# Antibody Fv design against a protostome glycosyltransferase 2-like protein

Target sequence: MKHQEDLPDTSIIVCFHNEAWSVLLRTVHSILDRTPDKLLREIILVDDFSDMPHTKDPLSKYMAQFPKVKIFRLQKREGLIRARLHGAAIAKGKVLTFLDSHCECVEG

Starting Fv: VH: EVQLQQSGAEVVRSGASVKLSCTASGFTVDDSVLHWVKQRPEKGLEWIGWILDDDNKKYVPKFQGKATMTADTSSNTAYLQLSSLTSEDTAVYYCNAIVVIEDELVNYWGQGTLVTVSA VL: DIVMTQSQKFMSTSVGDRVSITCKASQNIENGVAWYQQKPGQSPKLMIYSASSRNTGVPDRFTGSGSGTDFTLTISNMQSEDLADYFCQQTYSKYWTFGAGTKLELK

Modelled complex:
């Protein structure tokens, strides 16, 4: 059993596809606000092959101000499950957390 | 053209409240993160907090209870209310927005509002 | 609370000089530093973010460097319009903080 000061750090994985700008910002800002700085290893935003302009360079520039935020861009549309696996594969935290997000998925 | 137009200078009595405004043009306040920053000579810049909307905002602990941020999309205006004013609240207050305009990220600052607290 | 220290309040310089303004963080903040320029009577202007990335429209003579705790803003070939106050800011923690500023003055 671990003491509070021994809690493992966390990688928070958020997958998205063509998500609205305000939703992406709210998600990242709420994670930064609600997670103690010492427990948050990183936020990984996995871009599941978005094509809306605001998800490209503007998002990268905005998130660059936050050292703990990383954007990982997939080279083809993978869908939620595989996007999460890509995030998991690069995560460096001892604990992984997948947050729910709204995304415009191709229904199949 | 993007602009952040702040309300005019205020002279208010100690113990009173003041409400400052920051009106956006060229973008909507609910589609950006808006920050409030306090500046005093010799004390420099102090970040007050950020607001996306009335339900998504954060204050630096020093300013909780002192500052209240709100946003009104119908007037495209963000507000900063300062309560229980003291001489320490005499400062210039800036609003700052980080917005996407034509696929570019732009960091805009209002012109600042001087608040002077009199005894 | 992360304290950002700009140890020099004033720096004397001349047009054409290479000027380096330093900022020290009280803990490791990786590359989470921004630099602002403020001229008299004006609001701050973002110059550098993420320690070394120039904001749009910022001249190439402005260079940010450093990581961890020690950061530097360098102005090569200083121009008269570069006379201003310069502030560093950390964006690493949830509560952002600024340095006290460094004012560039003519010799």

The target was a glycosyltransferase 2-like domain-containing protein from Protostomia, possibly a single domain of it. The site was largely helical, covering parts of W21–D37 and P53–K68. Initially, the heavy chain lay against W21, L25, R26, H29, D33, P58, K61 and Y62, while the light chain met A64–K68 and the D33 backbone.

H: and L: mark heavy- and light-chain residues, numbered sequentially along each chain; unprefixed residues belong to the target. Each round was compared with the parent sequence, the best design up to that point. Every structure and binding outcome here comes from computation rather than experiment.

## Round 1: H:V99F/H:D103G/L:T91S

This combination was predicted to be neutral and was not kept. In CDR-H3, neither side chain at H:99 made steady contact, and H:103 still only grazed P53 and P58. In CDR-L3, serine preserved threonine's hydrogen bond to the Q65 backbone and added packing there, suggesting that either hydroxyl could serve.

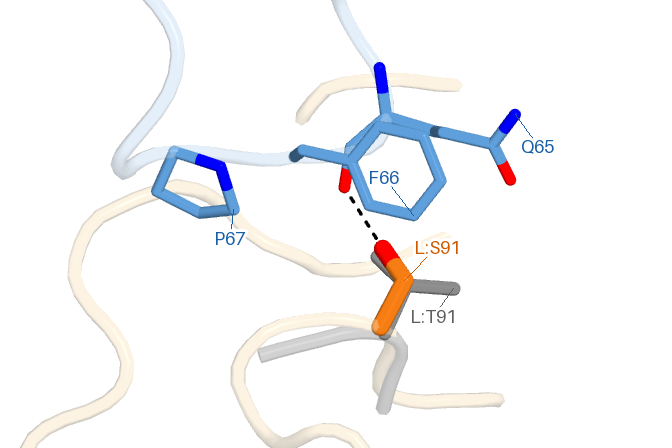
L:T91S beside Q65, F66 and P67, with the old side chain gray, the new one orange and target residues blue. These views use one predicted model apiece and draw its polar contacts as dashes; the text follows the consensus of the predictions, so the two can differ.

## Round 2: H:K58D

H:K58D came out far behind in the prediction and was dropped. The CDR-H2 lysine had packed against D33 and formed a salt bridge with it. With aspartate, the complex could not be modelled reliably, plausibly because attraction had become repulsion between carboxylates.

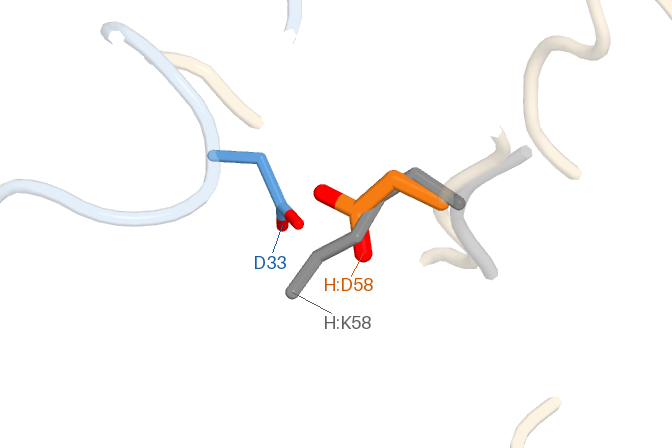
H:K58D with target D33.

## Round 3: H:D30Y/L:G32S

The pair underperformed in silico and was discarded. In CDR-H1, aspartate had skimmed S22, whereas tyrosine packed on R26 and made a backbone hydrogen bond to it. In CDR-L1, serine traded glycine's faint contact with P67 for one with Q65. Elsewhere, H:N56 left R26 and L:E30 left P67, losses that may have outweighed the gains.

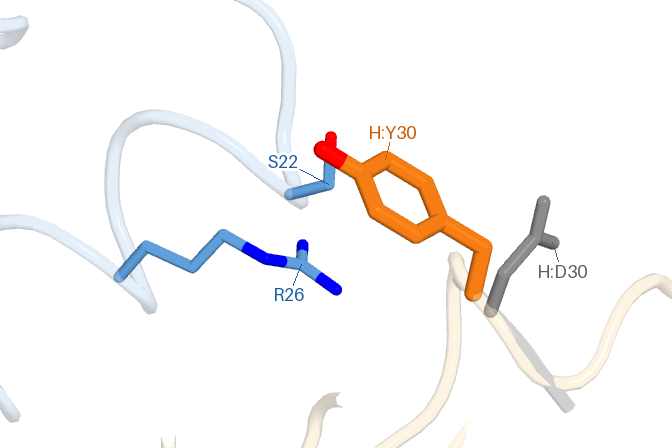
H:D30Y near S22 and R26.

## Round 4: L:N31E

No change in affinity was predicted for L:N31E, so the parent sequence stayed. Both side chains at this CDR-L1 position only brushed P67, probably leaving the new charge with little to act on.

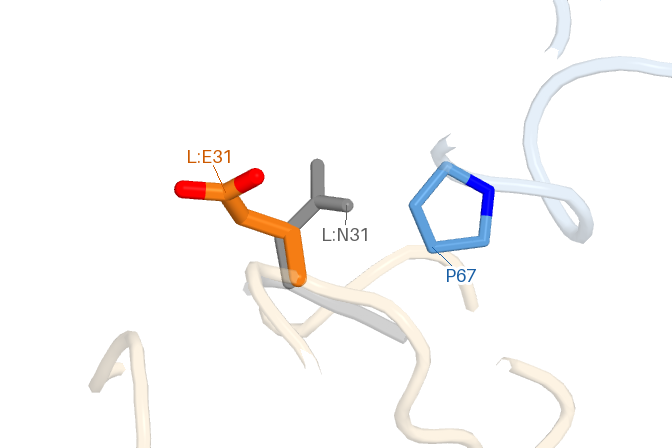
L:N31E next to P67.

## Round 5: H:D103M

H:D103M finished level with the parent sequence in the prediction and was not adopted. Methionine packed against P53 and P58, which aspartate had scarcely reached. Nonpolar side chains suit proline rings, but this patch seemed to offer little reward.

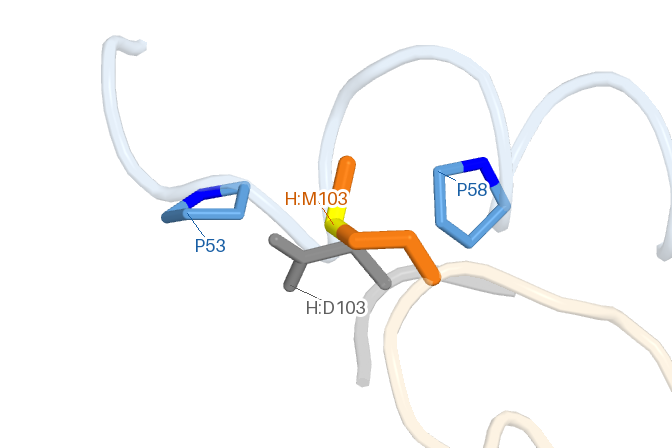
H:D103M with P53 and P58.

## Round 6: H:L105E/L:K94R

These mutations were predicted to be strongly deleterious and were rejected. H:L105 in CDR-H3 had rested on W21, K61 and Y62, and L:K94 in CDR-L3 had hydrogen-bonded to the D33 backbone. No dependable model of the variant complex emerged. A carboxylate beside aromatic rings may have been costly, although the arginine could also have contributed.

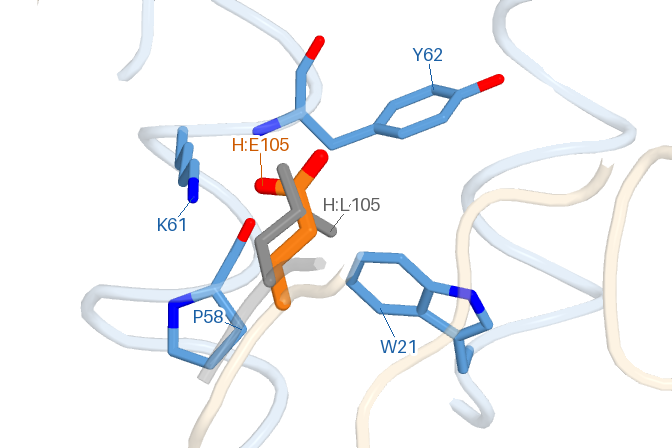
H:L105E among W21, P58, K61 and Y62.

## Round 7: H:L105N/L:T91S

The prediction for this pair was neutral, leaving the parent sequence in place. Asparagine gave up leucine's contacts with W21 and Y62, but packed on P58 and K61 and made backbone hydrogen bonds with both. L:S91 again held the Q65 backbone, and L:Y49 and L:N55 picked up K61. The new polar contacts may have offset the lost packing.

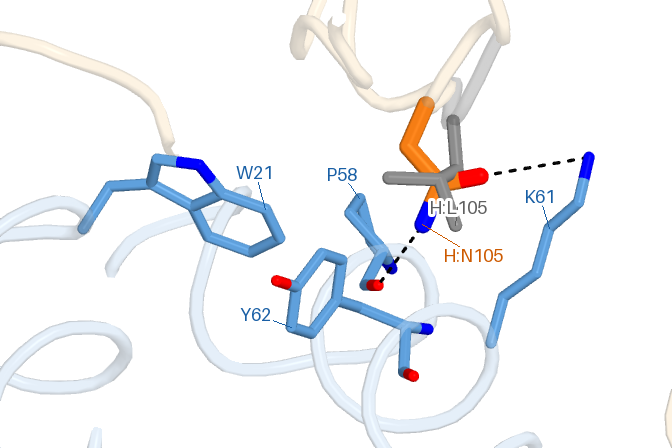
H:L105N among W21, P58, K61 and Y62.

## Round 8: H:V33L/L:G32A/L:Y92R

The triple mutation outperformed the parent sequence in silico and replaced it. In CDR-H1, leucine kept valine's contacts with L25 and H29 and reached R26. L:A32 packed on P67, which glycine had hardly met. In CDR-L3, arginine retained tyrosine's contact with P67 and added a salt bridge to D37, though it now sat near the like-charged K68 instead of packing on it.

The heavy chain also gained hydrogen bonds to W21 and S22. Fuller packing and charge pairing could both have helped, but this round could not separate them.

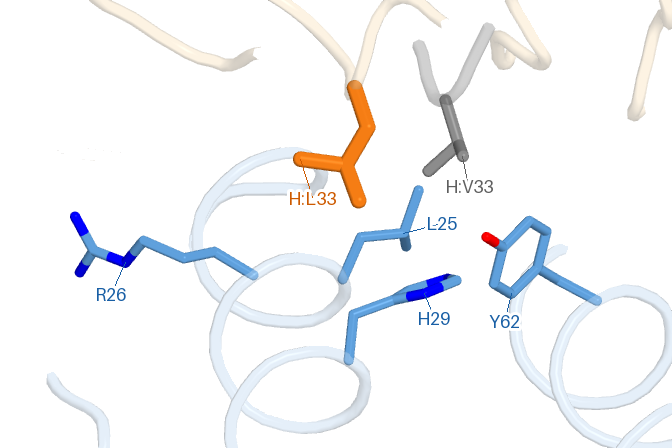
H:V33L with L25, R26, H29 and Y62.

## Round 9: L:K94N

L:K94N was expected to reduce affinity and was set aside. Both residues packed on L32 and D33, but lysine's hydrogen bond to the D33 backbone gave way to one from asparagine to the same residue. Removing a positive charge near this aspartate may have hurt. The H:D30–S22 and H:D103–P53 contacts also disappeared.

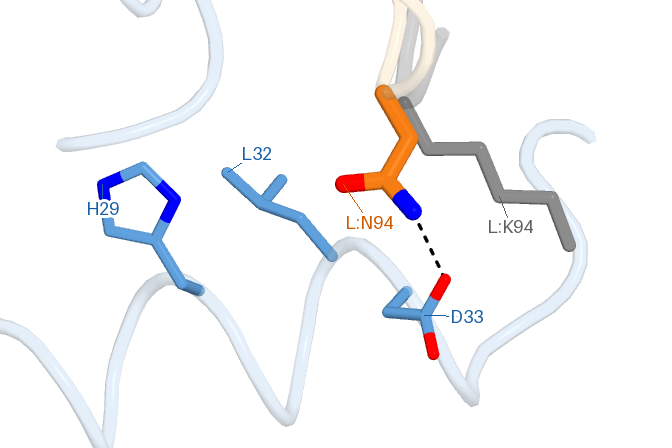
L:K94N near H29, L32 and D33.

## Round 10: H:D31S

H:D31S came out ahead in the prediction and joined the parent sequence. Aspartate and serine alike made only glancing contact with W21 and S22 from CDR-H1, and H:D30 lost its backbone hydrogen bond to S22. The contacts did not explain the gain; shedding an unpaired charge was one possibility.

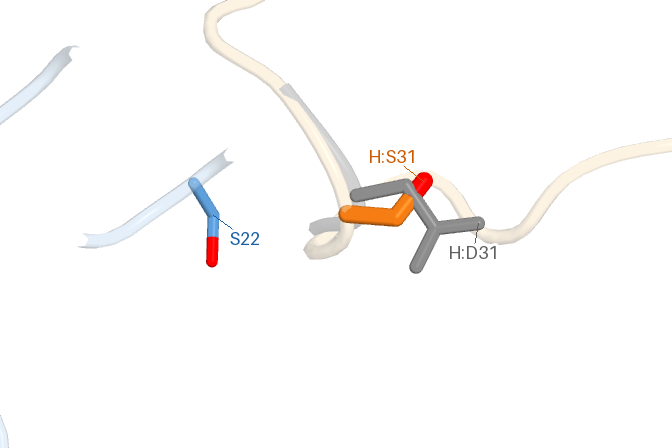
H:D31S beside S22.

## Round 11: H:V99L/L:N55Y

Together, these mutations underperformed badly in silico and were not retained. H:V99 had grazed W21, and L:N55 in CDR-L2 had hydrogen-bonded to K61. Neither replacement made steady target contact, and H:L105 slipped off P58. Losing the amide partner of K61 was a plausible cause, but was not tested alone.

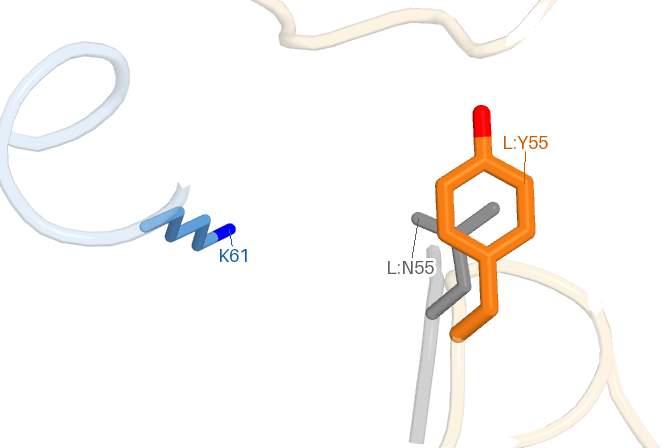
L:N55Y with target K61.

## Round 12: H:N56F/H:I98L

This pair was predicted to be beneficial and was carried forward. In CDR-H2, asparagine had packed only on R26, whereas phenylalanine covered R26, H29 and S30. In CDR-H3, leucine kept isoleucine's contact with Y62 but lost a backbone hydrogen bond to W21.

H:D53 gained a salt bridge to R26 and H:L105 a backbone hydrogen bond to K61, while some packing elsewhere was lost. Aromatic rings pair well with arginine and histidine, though the mutations' separate effects were unresolved.

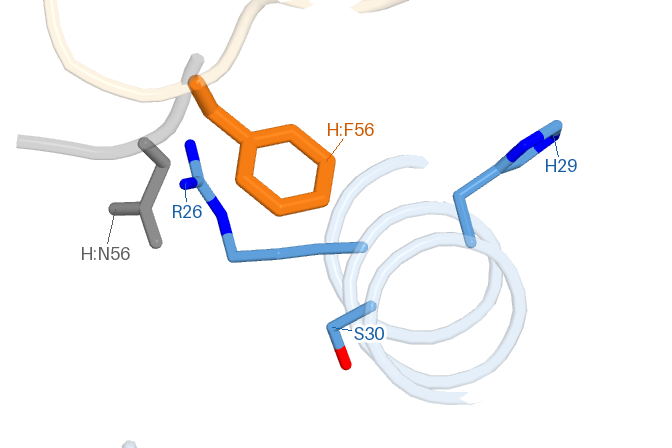
H:N56F against R26, H29 and S30.

## Round 13: H:F56I

H:F56I was expected to reduce affinity sharply, so phenylalanine stayed. Isoleucine touched R26 but missed H29 and S30, as asparagine had. This single mutation suggested that the ring's flat shape and reach mattered more than hydrophobicity alone.

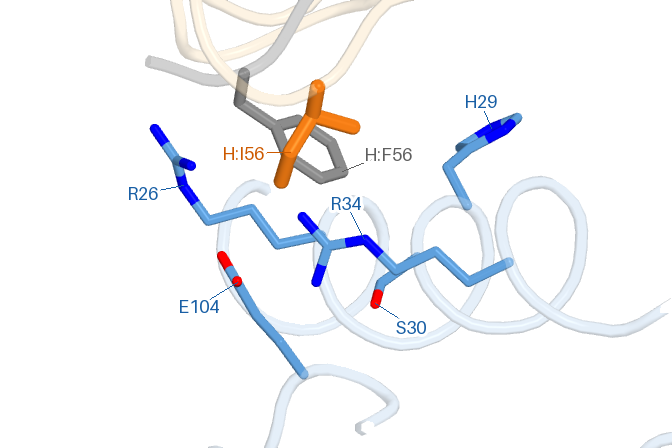
H:F56I with target residues R26, H29, S30, R34 and E104.

## Round 14: H:S31E/H:E104R/L:Y49K

The prediction put this combination far behind, and it was abandoned. H:S31 had been marginally in contact with W21 and S22, and H:E104 with P58, while framework residue L:Y49 had packed on K61 and A64. The variant could not be placed confidently on the target. Lysine beside K61 may have been repelled, but any of the charge changes could have been responsible.

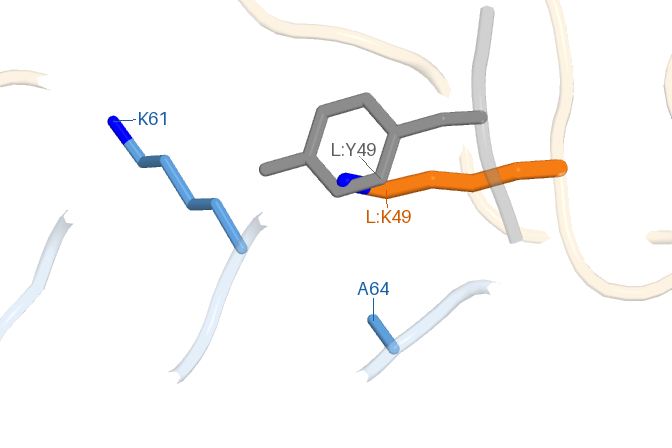
L:Y49K near K61 and A64.

## Round 15: H:L105I/L:Y49L

This pair performed about as well as the parent sequence in silico and was not taken up. Isoleucine kept leucine's packing on W21, P58, K61 and Y62, without the backbone hydrogen bond to K61. L:L49 contacted Q65 instead of K61 and A64, L:S50 packed on A64, and L:N55 lost its bond to K61. The region apparently tolerated some repacking.

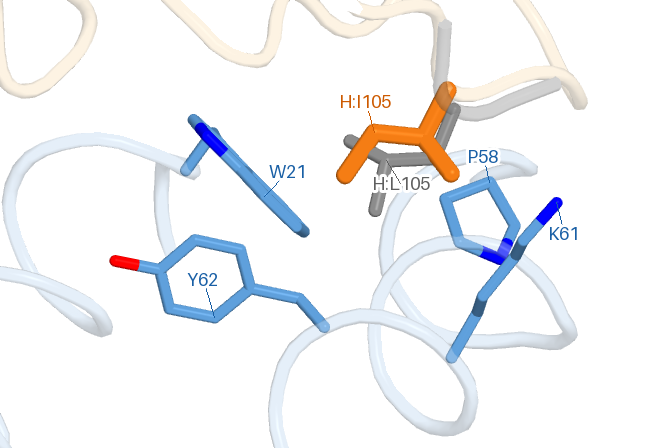
H:L105I among W21, P58, K61 and Y62.

## Round 16: L:Y49F

L:Y49F was predicted to be neutral, and tyrosine remained. Phenylalanine still packed on K61 but no longer on A64, implying that the hydroxyl and that contact added little.

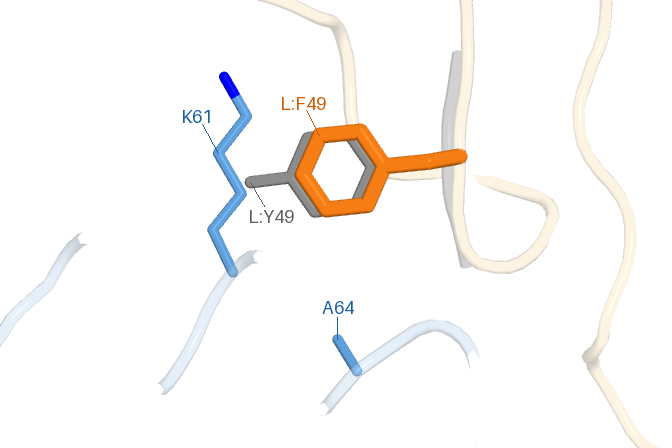
L:Y49F beside K61 and A64.

## Round 17: H:L33E/L:N31Y

A large drop in affinity was predicted for this pair, which was discarded. H:L33 had packed on L25 and H29; glutamate packed on L25 and Y62 and hydrogen-bonded to H29 and Y62. Those bonds may not have repaid the cost of burying a charge. L:Y31, like asparagine, only skimmed P67, and H:K58 lost its packing on D33.

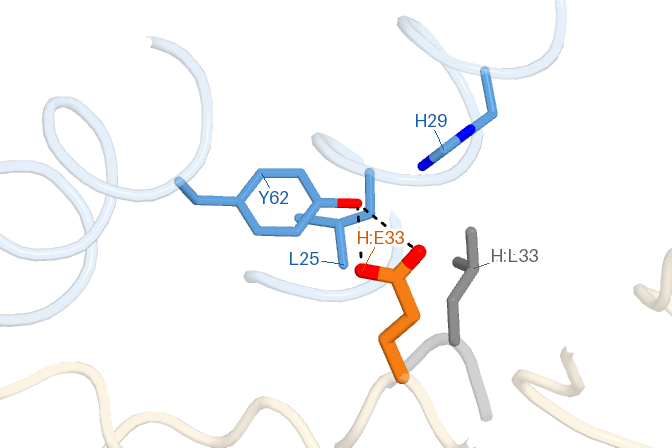
H:L33E with L25, H29 and Y62.

## Round 18: L:R92Q

L:R92Q was predicted to be deleterious, so arginine was retained. Glutamine lost the D37 salt bridge and most of the contact with P67. Those interactions evidently outweighed any repulsion between arginine and K68.

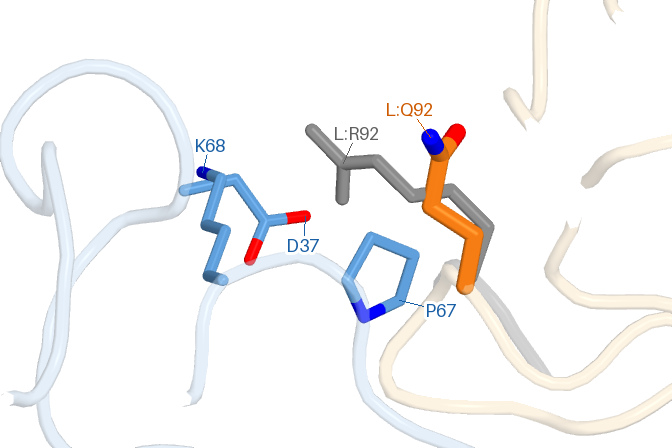
L:R92Q near D37, P67 and K68.

## Final design

The best design came from round 12 and carried H:D31S/H:V33L/H:N56F/H:I98L/L:G32A/L:Y92R. It came out far ahead of the starting Fv in the prediction, with a confidently modelled interface.

Final Fv: VH: EVQLQQSGAEVVRSGASVKLSCTASGFTVDSSLLHWVKQRPEKGLEWIGWILDDDFKKYVPKFQGKATMTADTSSNTAYLQLSSLTSEDTAVYYCNALVVIEDELVNYWGQGTLVTVSA VL: DIVMTQSQKFMSTSVGDRVSITCKASQNIENAVAWYQQKPGQSPKLMIYSASSRNTGVPDRFTGSGSGTDFTLTISNMQSEDLADYFCQQTRSKYWTFGAGTKLELK

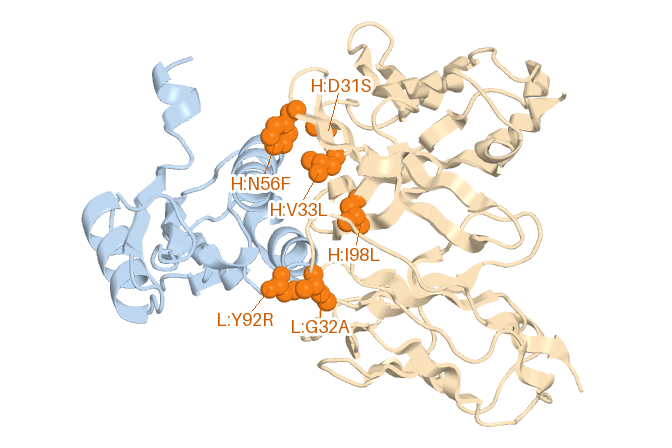
The final complex, with the target pale blue, the binder pale orange and side chains that differ from the start as orange spheres.

## What the target wants from a binder

The predictions favored an aromatic ring at H:56 across R26, H29 and S30, and positive side chains facing the target's aspartates: H:K58 and L:K94 at D33, and L:R92 at D37. Single mutations supported each of these, and serine was preferred over aspartate at H:31.

With less direct evidence, they favored leucine at H:33 against L25 and H29, leucine at H:98 against Y62, and alanine at L:32 against P67. H:D53 paired with R26, and a hydroxyl at L:91 suited the Q65 backbone. H:W50, H:L52, H:V100 and L:W96 supplied packing but were never varied. Within the combinations tried, uncharged alternatives were tolerated at H:105 and L:49, while changes at H:103 brought no predicted gain.

The predictions argued against an acid at H:58, isoleucine at H:56, and neutral amides at L:92 or L:94. Glutamate at H:33 or H:105, lysine at L:49 and tyrosine at L:55 also looked risky, although each was tried only alongside other mutations.